The target was the phosphate starvation-inducible protein PhoH from Bacillales.

Target sequence: MKVAILDNGYSFHHRFFQMEEFAYMYDDVLQIRQLHTYDLSQYDTLIVNDRMSLLLLKRYQSYFIKFLQEGKRLVVFGEVLDNWLPGVYWENSEVNFSWWVKEHGDLPLTANNIDHPLYQYVCLSDMKWHYHGTFKVPEGAKSLVDTPDGRSIIYTDDVSYNGELVITTLDPIFHIGLGFIDQSKPFLHGMAKWLKKEVRERTS

Starting nanobody, numbered sequentially along the chain: QVQLQESGGGLVQPGGSLRLSCAASGTLIRESIMGWYRQAPGKERELVASISDTDITDYAESVEGRFTISRDNVKNTLYLQMNSLKPEDTAMYYCRDELFLSWGQGTQVTVSS

Predicted starting complex, target first:
Amino acid sequence: MKVAILDNGYSFHHRFFQMEEFAYMYDDVLQIRQLHTYDLSQYDTLIVNDRMSLLLLKRYQSYFIKFLQEGKRLVVFGEVLDNWLPGVYWENSEVNFSWWVKEHGDLPLTANNIDHPLYQYVCLSDMKWHYHGTFKVPEGAKSLVDTPDGRSIIYTDDVSYNGELVITTLDPIFHIGLGFIDQSKPFLHGMAKWLKKEVRERTS
Amino acid sequence: QVQLQESGGGLVQPGGSLRLSCAASGTLIRESIMGWYRQAPGKERELVASISDTDITDYAESVEGRFTISRDNVKNTLYLQMNSLKPEDTAMYYCRDELFLSWGQGTQVTVSS
């Protein structure tokens, strides 16, 4: 029924949450340092923002696992290190954040599972700005954007846990909060619209 | 281009202290989120301390109360003060710029009697 998003308290997180443009994306902003104080049972979706503190994510690992065990949705932006989310396997990528300045540069990504509802709100080009790593796709999970080596930029997984994982390497909130790359906004709007539609349908 | 160079590692006896330094160039540490990671042989890297762009610090439970992260914005240098060192603190220590996801080269800390 409700969507919560985590705040780590970094300046770019604060700036992002001050923006009216994305306020529709979430119902509540939760401070991760205080995660133990919230009633998470009221939320259907929990968004783990990009660039969250690994120490705090590990400290609260059991809260994320319980949320998934209760059949709920966890959405994760950015790198996943040090096994804070078991079954999600990140691998660092070569530097690719300068491809747009190279002659004939491209980010050779491929759309997959194009019937997925997210593709009603975004296209592949909305997700081709850069990435810092890739994910292994668990058996039975659905990759939406593939790298040439058979890994994923974004996938959904409703088989590994009782709930659903939505996992992406992309870090739009960091970029938007810093004001560096407005190109990440179409992707984040598409994600927000899709997640809001899915929440309404699940609770009707 | 962000470059990070750690120093200050070495061999120390249990109960001893070391201060690690991480000199940064190509970025201003006062405007970044910085972390100290460590990697023991056969283990994954783990974050042990972080400092935010607003000077909020966080520590792994295994080092809390013994380690202190700090920075000198004039020297553009990150520090890790390590007190009451234990053999289990033996590892290669790395600094990282968490905004640009850039790693240093590492400095070895060995705690042995």
């Amino acid at each position: 029924m409700k969507v919560a998003i985590l705040d780590n308290g970094y300046s770019f997180h604060h700036r992002f949450f001050q923006m009216e443009e994305f306020a529709y994306m979430y119902d509540d902003v939760l401070q991760i340092r205080q995660l133990h104080t919230y009633d998470l049972s009221q939320y259907d979706t929990l968004i783990v923002n990009d660039r969250m503190s690994l120490l705090l994510l590990k400290r609260y690992q059991s809260y994320f696992i319980k949320f998934l065990q209760e059949g709920k949705r966890l959405v994760v932006f950015g790198e996943v290190l040090d096994n804070w989310l078991p079954g999600v396997y990140w691998e660092n990528s070569e530097v690719n954040f300068s491809w747009w300045v190279k002659e004939h540069g491209d980010l050779p990504l491929t759309a997959n599972n194009i019937d997925h509802p997210l593709y009603q709100y975004v296209c592949l080009s909305d997700m081709k700005w850069h990435y810092h790593g890739t994910f292994k796709v668990p058996e039975g999970a659905k990759s939406l954007v593939d790298t040439p080596d058979g890994r994923s930029i974004i996938y959904t997984d409703d088989v590994s846990y009782n709930g659903e994982l939505v996992i992406t390497t992309l870090d739009p909130i960091f970029h938007i909060g810093l004001g560096f790359i407005d190109q990440s906004k179409p992707f984040l709007h598409g994600m927000a619209k899709w997640l809001k539609k899915e929440v309404r349908e699940r609770t009707s | 281009q962000v470059q990070l160079q750690e120093s200050g590692g070495g061999l120390v006896q249990p109960g001893g202290s070391l201060r690690l330094s991480c000199a940064a160039s190509g970025t201003l540490i006062r405007e970044s989120i910085m972390g100290w990671y460590r990697q023991a042989p056969g283990k994954e890297r783990e974050l042990v301390a972080s400092i935010s762009d607003t000077d909020i610090t966080d520590y792994a439970e295994s080092v809390e109360g013994r380690f202190t992260i700090s920075r000198d914005n004039v020297k553009n240098t990150l520090y890790l003060q390590m007190n009451s060192l234990k053999p289990e603190d033996t590892a290669m220590y790395y600094c990282r710029d968490e905004l640009f996801l850039s790693w240093g080269q590492g400095t070895q800390v060995t705690v042995s009697s």

All structures and outcomes described here were computed, and none rests on a measured affinity.

## Mutant 1: D53S and L99F

The binder's D53, in CDR2, hydrogen-bonded to the side chain and backbone of target S11. Its L99, in CDR3, packed against target F12 and F174 and made a backbone hydrogen bond to target R51. With D53S and L99F together, predicted binding was weaker than for the starting design. F99 kept the leucine's contacts, whereas S53 made no lasting contact. The lost bonds to S11 were a likely cause, although the mutations were not separated.

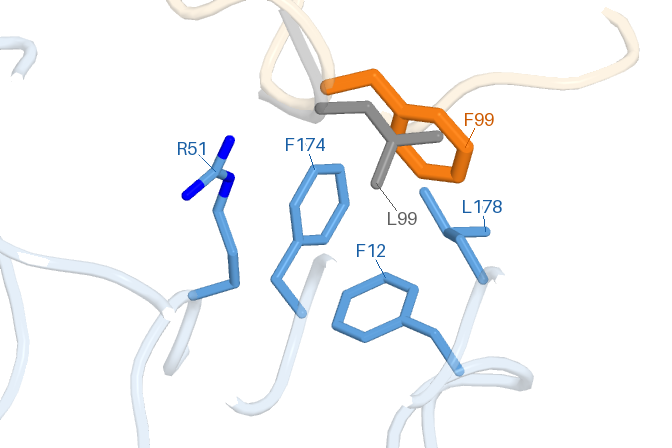
L99F is shown with target F12, R51, F174 and L178, with the old side chain gray, the new one orange and the target's residues blue. Dashes in these pictures mark polar contacts in a single prediction; the discussion ignores those that don't recur across predictions.

## Mutant 2: L101F

L101F enlarged a CDR3 leucine that lay against target R51, E79 and H132. The modelled interaction was weakened. Phenylalanine touched the same residues, so the contacts did not explain the loss, though a rigid ring may have fitted less comfortably among these polar side chains.

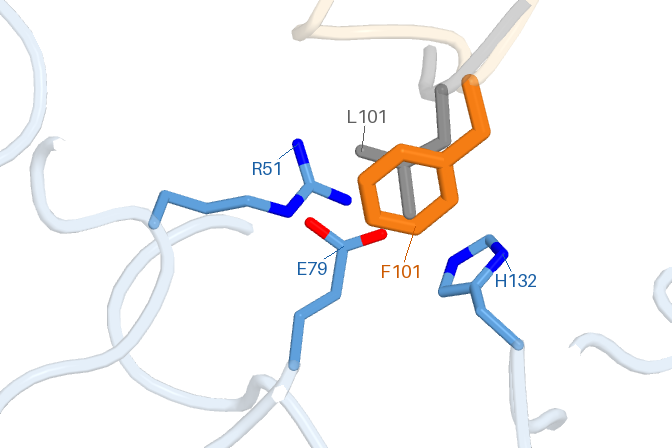
L101F is shown with target R51, E79 and H132.

## Mutant 3: R96Y

R96Y replaced a CDR3 arginine that formed a salt bridge with target E79. In the predictions, this binder fell far short of the starting design, and it could not be placed reliably on the target. Tyrosine has no positive charge to offer a glutamate, which suggested that the salt bridge helped anchor CDR3.

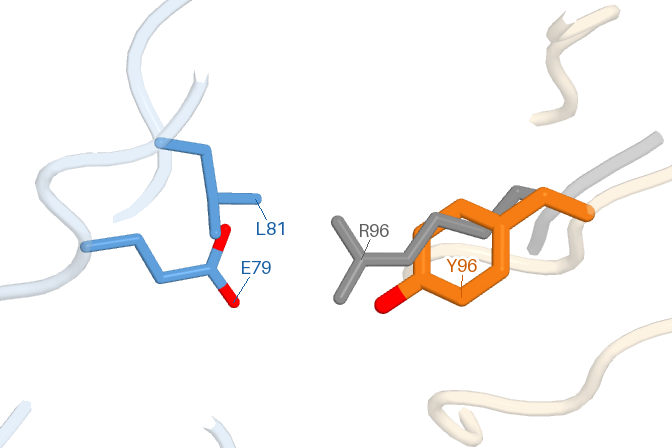
R96Y is shown with target E79 and L81.

## Mutant 4: D53Y and T54K

D53Y replaced the aspartate bonded to target S11, while T54K changed a CDR2 neighbor with no consistent target contact. Much weaker binding was computed for the pair. Y53 still bonded to the backbone of S11 but not to its side chain, K54 found no partner, and the binder's S52 lost its packing against target Y10. The bulky ring may have displaced the loop, although the lysine could also have contributed.

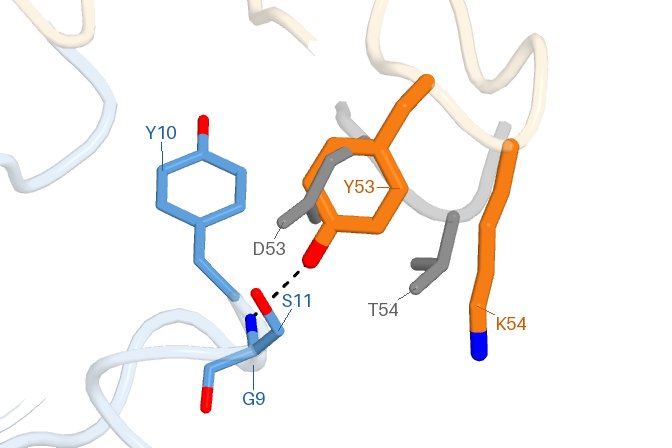
D53Y and T54K are shown with target G9, Y10 and S11.

## Mutant 5: D53T

D53T changed the partner of target S11 on its own. It yielded a binder predicted to grip the target far less firmly than the starting design. T53 had no persistent contact, and new packing between framework Y37 and target L54 did not compensate. A short, neutral side chain apparently could not replace the carboxylate as a hydrogen-bond acceptor here.

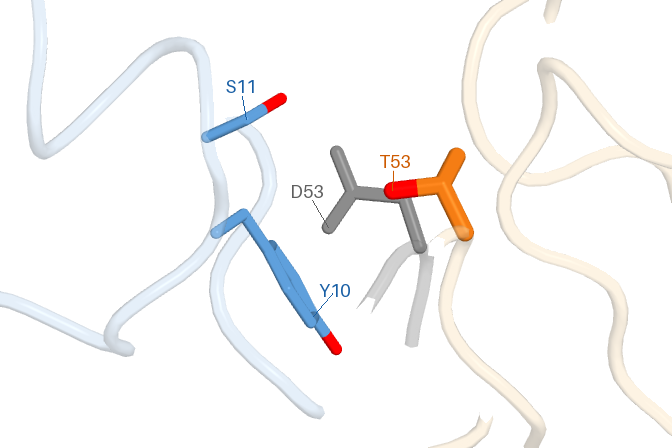
D53T is shown with target Y10 and S11.

## Mutant 6: L101Q

L101Q put a polar amide in place of the leucine beside target R51, E79 and H132. Introduced into the starting design, it impaired predicted binding. Q101 packed against R51 and H132 and hydrogen-bonded to E79, while the binder's D58 gained contact with target L55. The added contacts did not account for a loss, but burying an amide carries a cost in shed water that a new hydrogen bond may not repay.

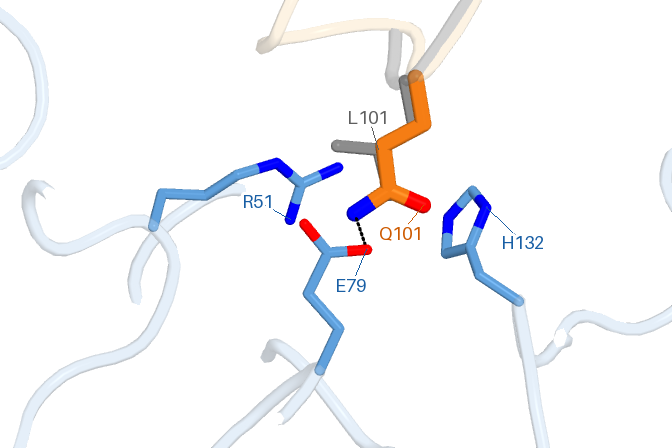
L101Q is shown with target R51, E79 and H132.

## Mutant 7: L99M

L99M changed the CDR3 leucine resting on the helical target residues F12 and F174. Predicted binding strength was higher than for the starting design, and this mutant became the best design so far. M99 preserved both the packing and the backbone hydrogen bond to target R51. With the partners unchanged, the gain may have come from a flexible, unbranched side chain settling more closely against the aromatic rings.

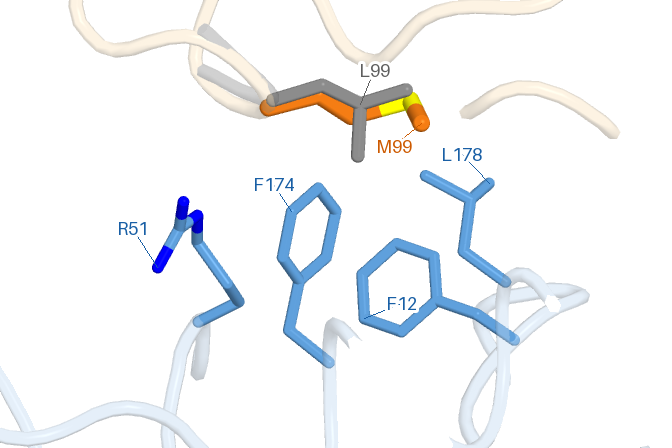
L99M is shown with target F12, R51, F174 and L178.

## Mutant 8: D53G

D53G removed the side chain that bonded to target S11. The computed interaction was weaker than in the best design so far. G53 held no contact with the target. Serine, tyrosine, threonine and glycine had now all failed to reproduce the aspartate's hold on both the side chain and backbone of S11, the likeliest common reason for the losses.

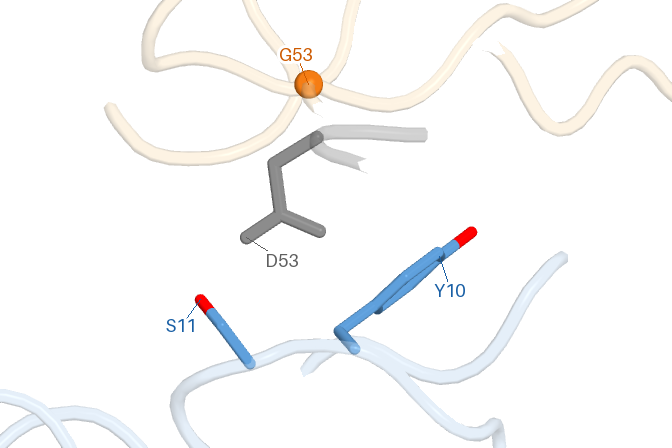
D53G is shown with target Y10 and S11.

## Mutant 9: L101I

L101I exchanged the leucine, now packed against target R51 and H132, for its isomer. The resulting binder was predicted to underperform the best design so far. I101 touched the same residues, leaving no obvious explanation in the contacts. Since aromatic, polar and beta-branched replacements had all fared worse, the site probably favored leucine's particular shape.

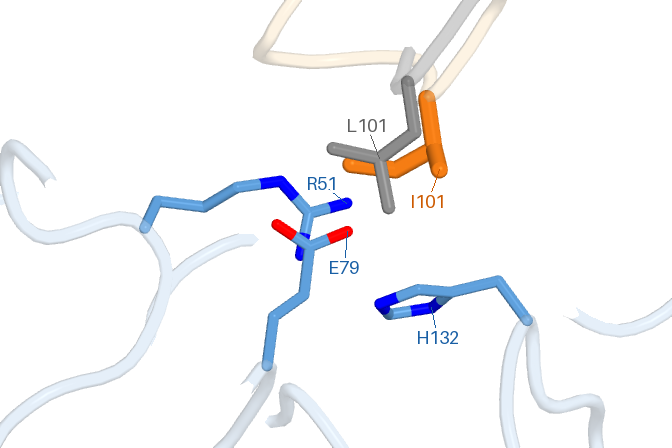
L101I is shown with target R51, E79 and H132.

## Mutant 10: I56V and R96T

I56V shortened a CDR2 residue that only grazed target R33, and R96T replaced the arginine paired with target E79. The calculation gave far weaker binding than for the best design so far, with no dependable binding geometry. Loss of the salt bridge was the likelier cause, given the similar result with R96Y, but the valine was not tested alone.

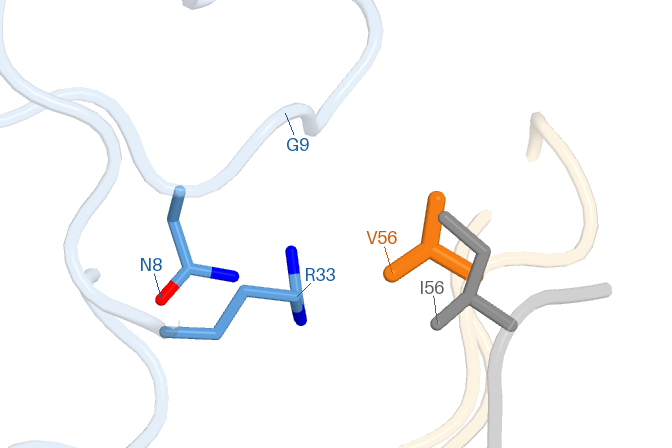
I56V is shown with target N8, G9 and R33.

## Mutant 11: Y59N and M99D

Y59N changed a CDR2 tyrosine that brushed target L55 and R59, while M99D replaced the methionine on target F12 and F174. Together they gave a binder expected to hold the target much less firmly than the best design so far. N59 only skimmed L55. D99 kept the backbone bond to target R51 and contact with F174 but lost F12, and framework E46 came near the like-charged target D82. A carboxylate probably suited the aromatic patch poorly, though Y59N may have shared responsibility.

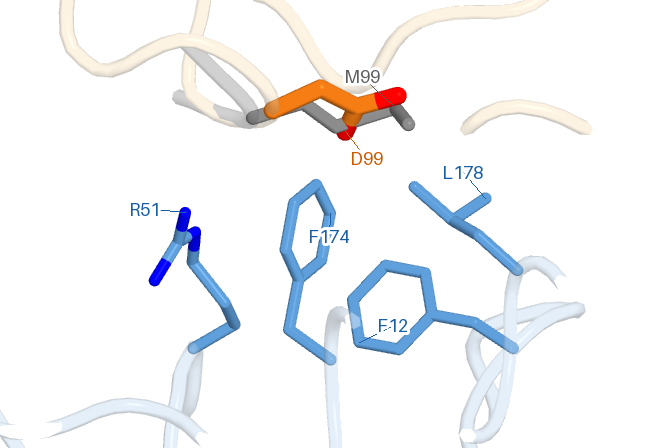
M99D is shown with target F12, R51, F174 and L178.

## Mutant 12: R30G and F100W

Neither R30 in CDR1 nor F100 in CDR3 had a stable contact with the target. Swapped into the best design so far, R30G and F100W boosted predicted binding, and both were carried forward. G30 remained out of contact, but W100 packed against target F174, L178 and F180. The larger indole plausibly extended the hydrophobic contact beside M99, although its effect was not isolated from that of R30G.

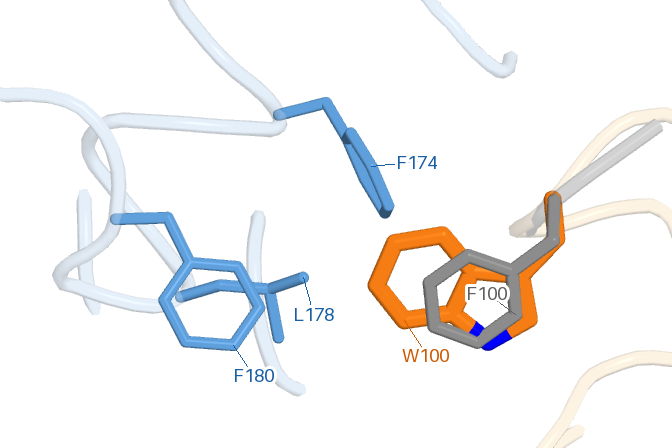
F100W is shown with target F174, L178 and F180.

## Mutant 13: I56E and W100F

I56E altered the isoleucine at the edge of target R33, and W100F replaced the tryptophan lying on target F174, L178 and F180. Predicted binding strength seemed about level with the best design so far, and neither mutation was kept. E56 formed a salt bridge with R33, while F100 reached only F174. A gain at one site may have offset a loss at the other, or both effects may have been small.

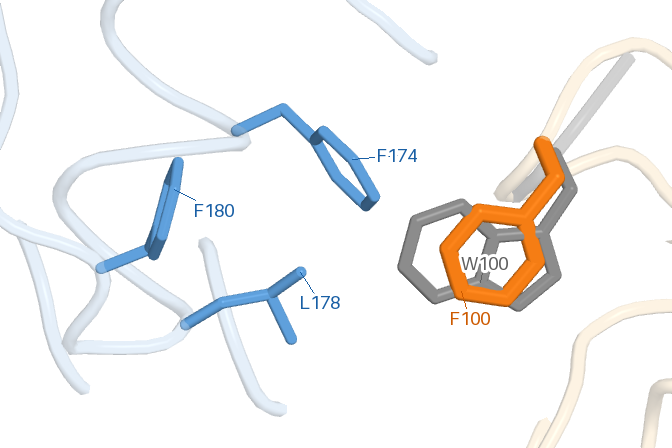
W100F is shown with target F174, L178 and F180.

## Mutant 14: I33Y

I33Y enlarged a CDR1 residue that packed against target Y10 and F12. The modelled interaction was weakened relative to the best design so far. Y33 retained that packing and hydrogen-bonded to the side chain and backbone of target S11. However, the binder's D53 lost its bond to the S11 backbone, and its Y37 lost contact with target L54. The tyrosine seemed to compete with D53 for a partner that was already well served.

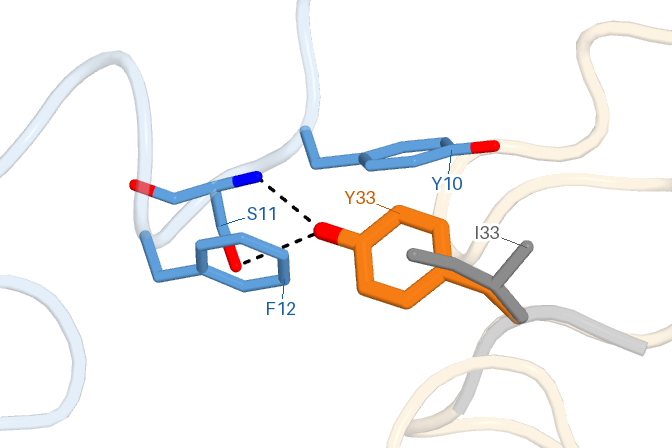
I33Y is shown with target Y10, S11 and F12.

## Mutant 15: R96Y

R96Y again replaced the arginine paired with target E79, this time in the binder carrying G30, M99 and W100. It was predicted to perform far below the best design so far. Y96 made only glancing contact with E79, and the binder's M99 and Y37 lost their packing on target F12 and L54, respectively. The binder's D58 gained contact with target L55, and its E44 moved away from the like-charged target D82, but neither compensated. The salt bridge apparently helped position the rest of the interface.

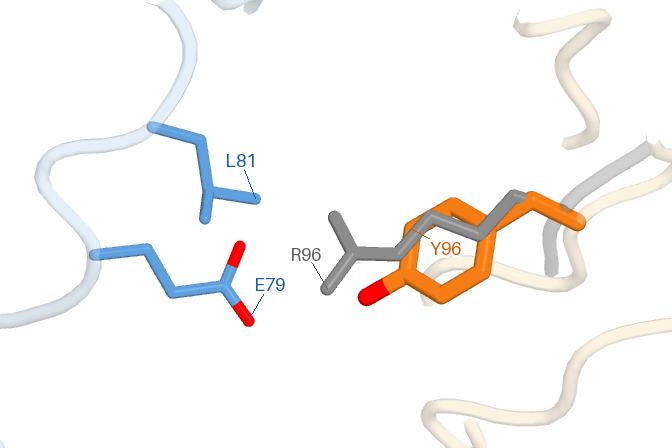
R96Y is shown with target E79 and L81.

## Mutant 16: I56R

I56R put a positive charge in place of the isoleucine that lightly touched target R33. Tighter binding was computed, and the mutation was retained. R56 packed against R33 despite their like charges, while the binder's Y37 lost contact with target L54. These contacts did not readily explain the gain. Arginines can stack against each other, however, and the binder's nearby D58 may have eased the repulsion.

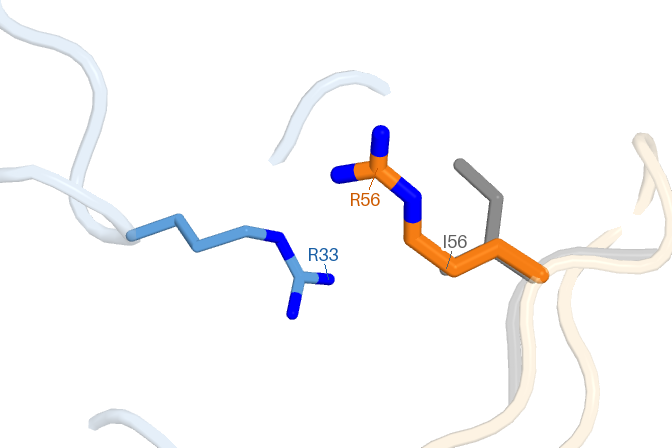
I56R is shown with target R33.

## Mutant 17: D58Y

D58Y replaced the CDR2 aspartate that formed a salt bridge with target R33. The mutant was predicted to grip far less firmly than the best design so far, and no trustworthy arrangement of the complex emerged. Removing the carboxylate presumably cost the salt bridge and may have left the binder's R56 facing R33 with no counter-charge.

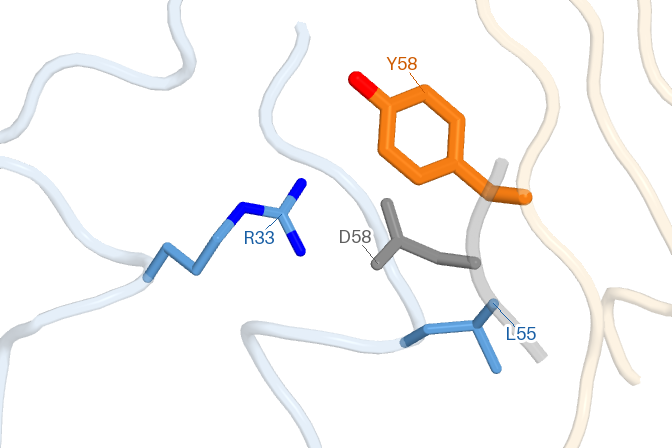
D58Y is shown with target R33 and L55.

## The final design and the target's preferences

The best design overall was mutant 16, which carried R30G, I56R, L99M and F100W. Its predicted binding was far better than that of the starting design, and its interface was modelled with confidence.

Final sequence: QVQLQESGGGLVQPGGSLRLSCAASGTLIGESIMGWYRQAPGKERELVASISDTDRTDYAESVEGRFTISRDNVKNTLYLQMNSLKPEDTAMYYCRDEMWLSWGQGTQVTVSS

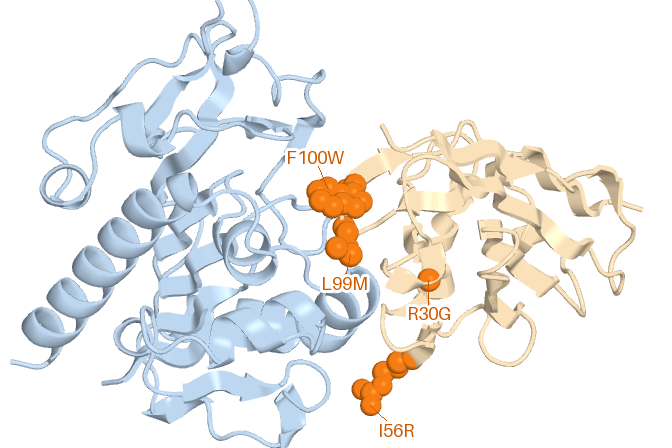
The whole final complex is shown with the target pale blue, the binder pale orange and the side chains that differ from the start as orange spheres.

The predictions favored keeping the binder's polar anchors: arginine at 96 for target E79, aspartate at 58 for target R33, and aspartate at 53 for target S11. Every mutant that replaced one of them fared worse, often by a wide margin.

On the hydrophobic patch of target F12, F174 and L178, they favored a flexible methionine at binder position 99, with tryptophan at 100 supported only in combination with R30G. Leucine suited position 101, against target R51 and H132, and isoleucine was preferred to tyrosine at 33, against target Y10 and F12. Arginine improved on isoleucine at 56, in a binder that also had D58. Framework L47 on target L54 and L55, and the backbone bond from binder E98 to target R51, persisted but were never tested.

The predictions argued against neutral replacements for the anchors, bulk that intruded on D53's hydrogen bonds and, less certainly, a negative charge at position 99. New hydrogen bonds did not guarantee an improvement when they displaced existing ones or came at the expense of a well-fitting hydrophobic side chain.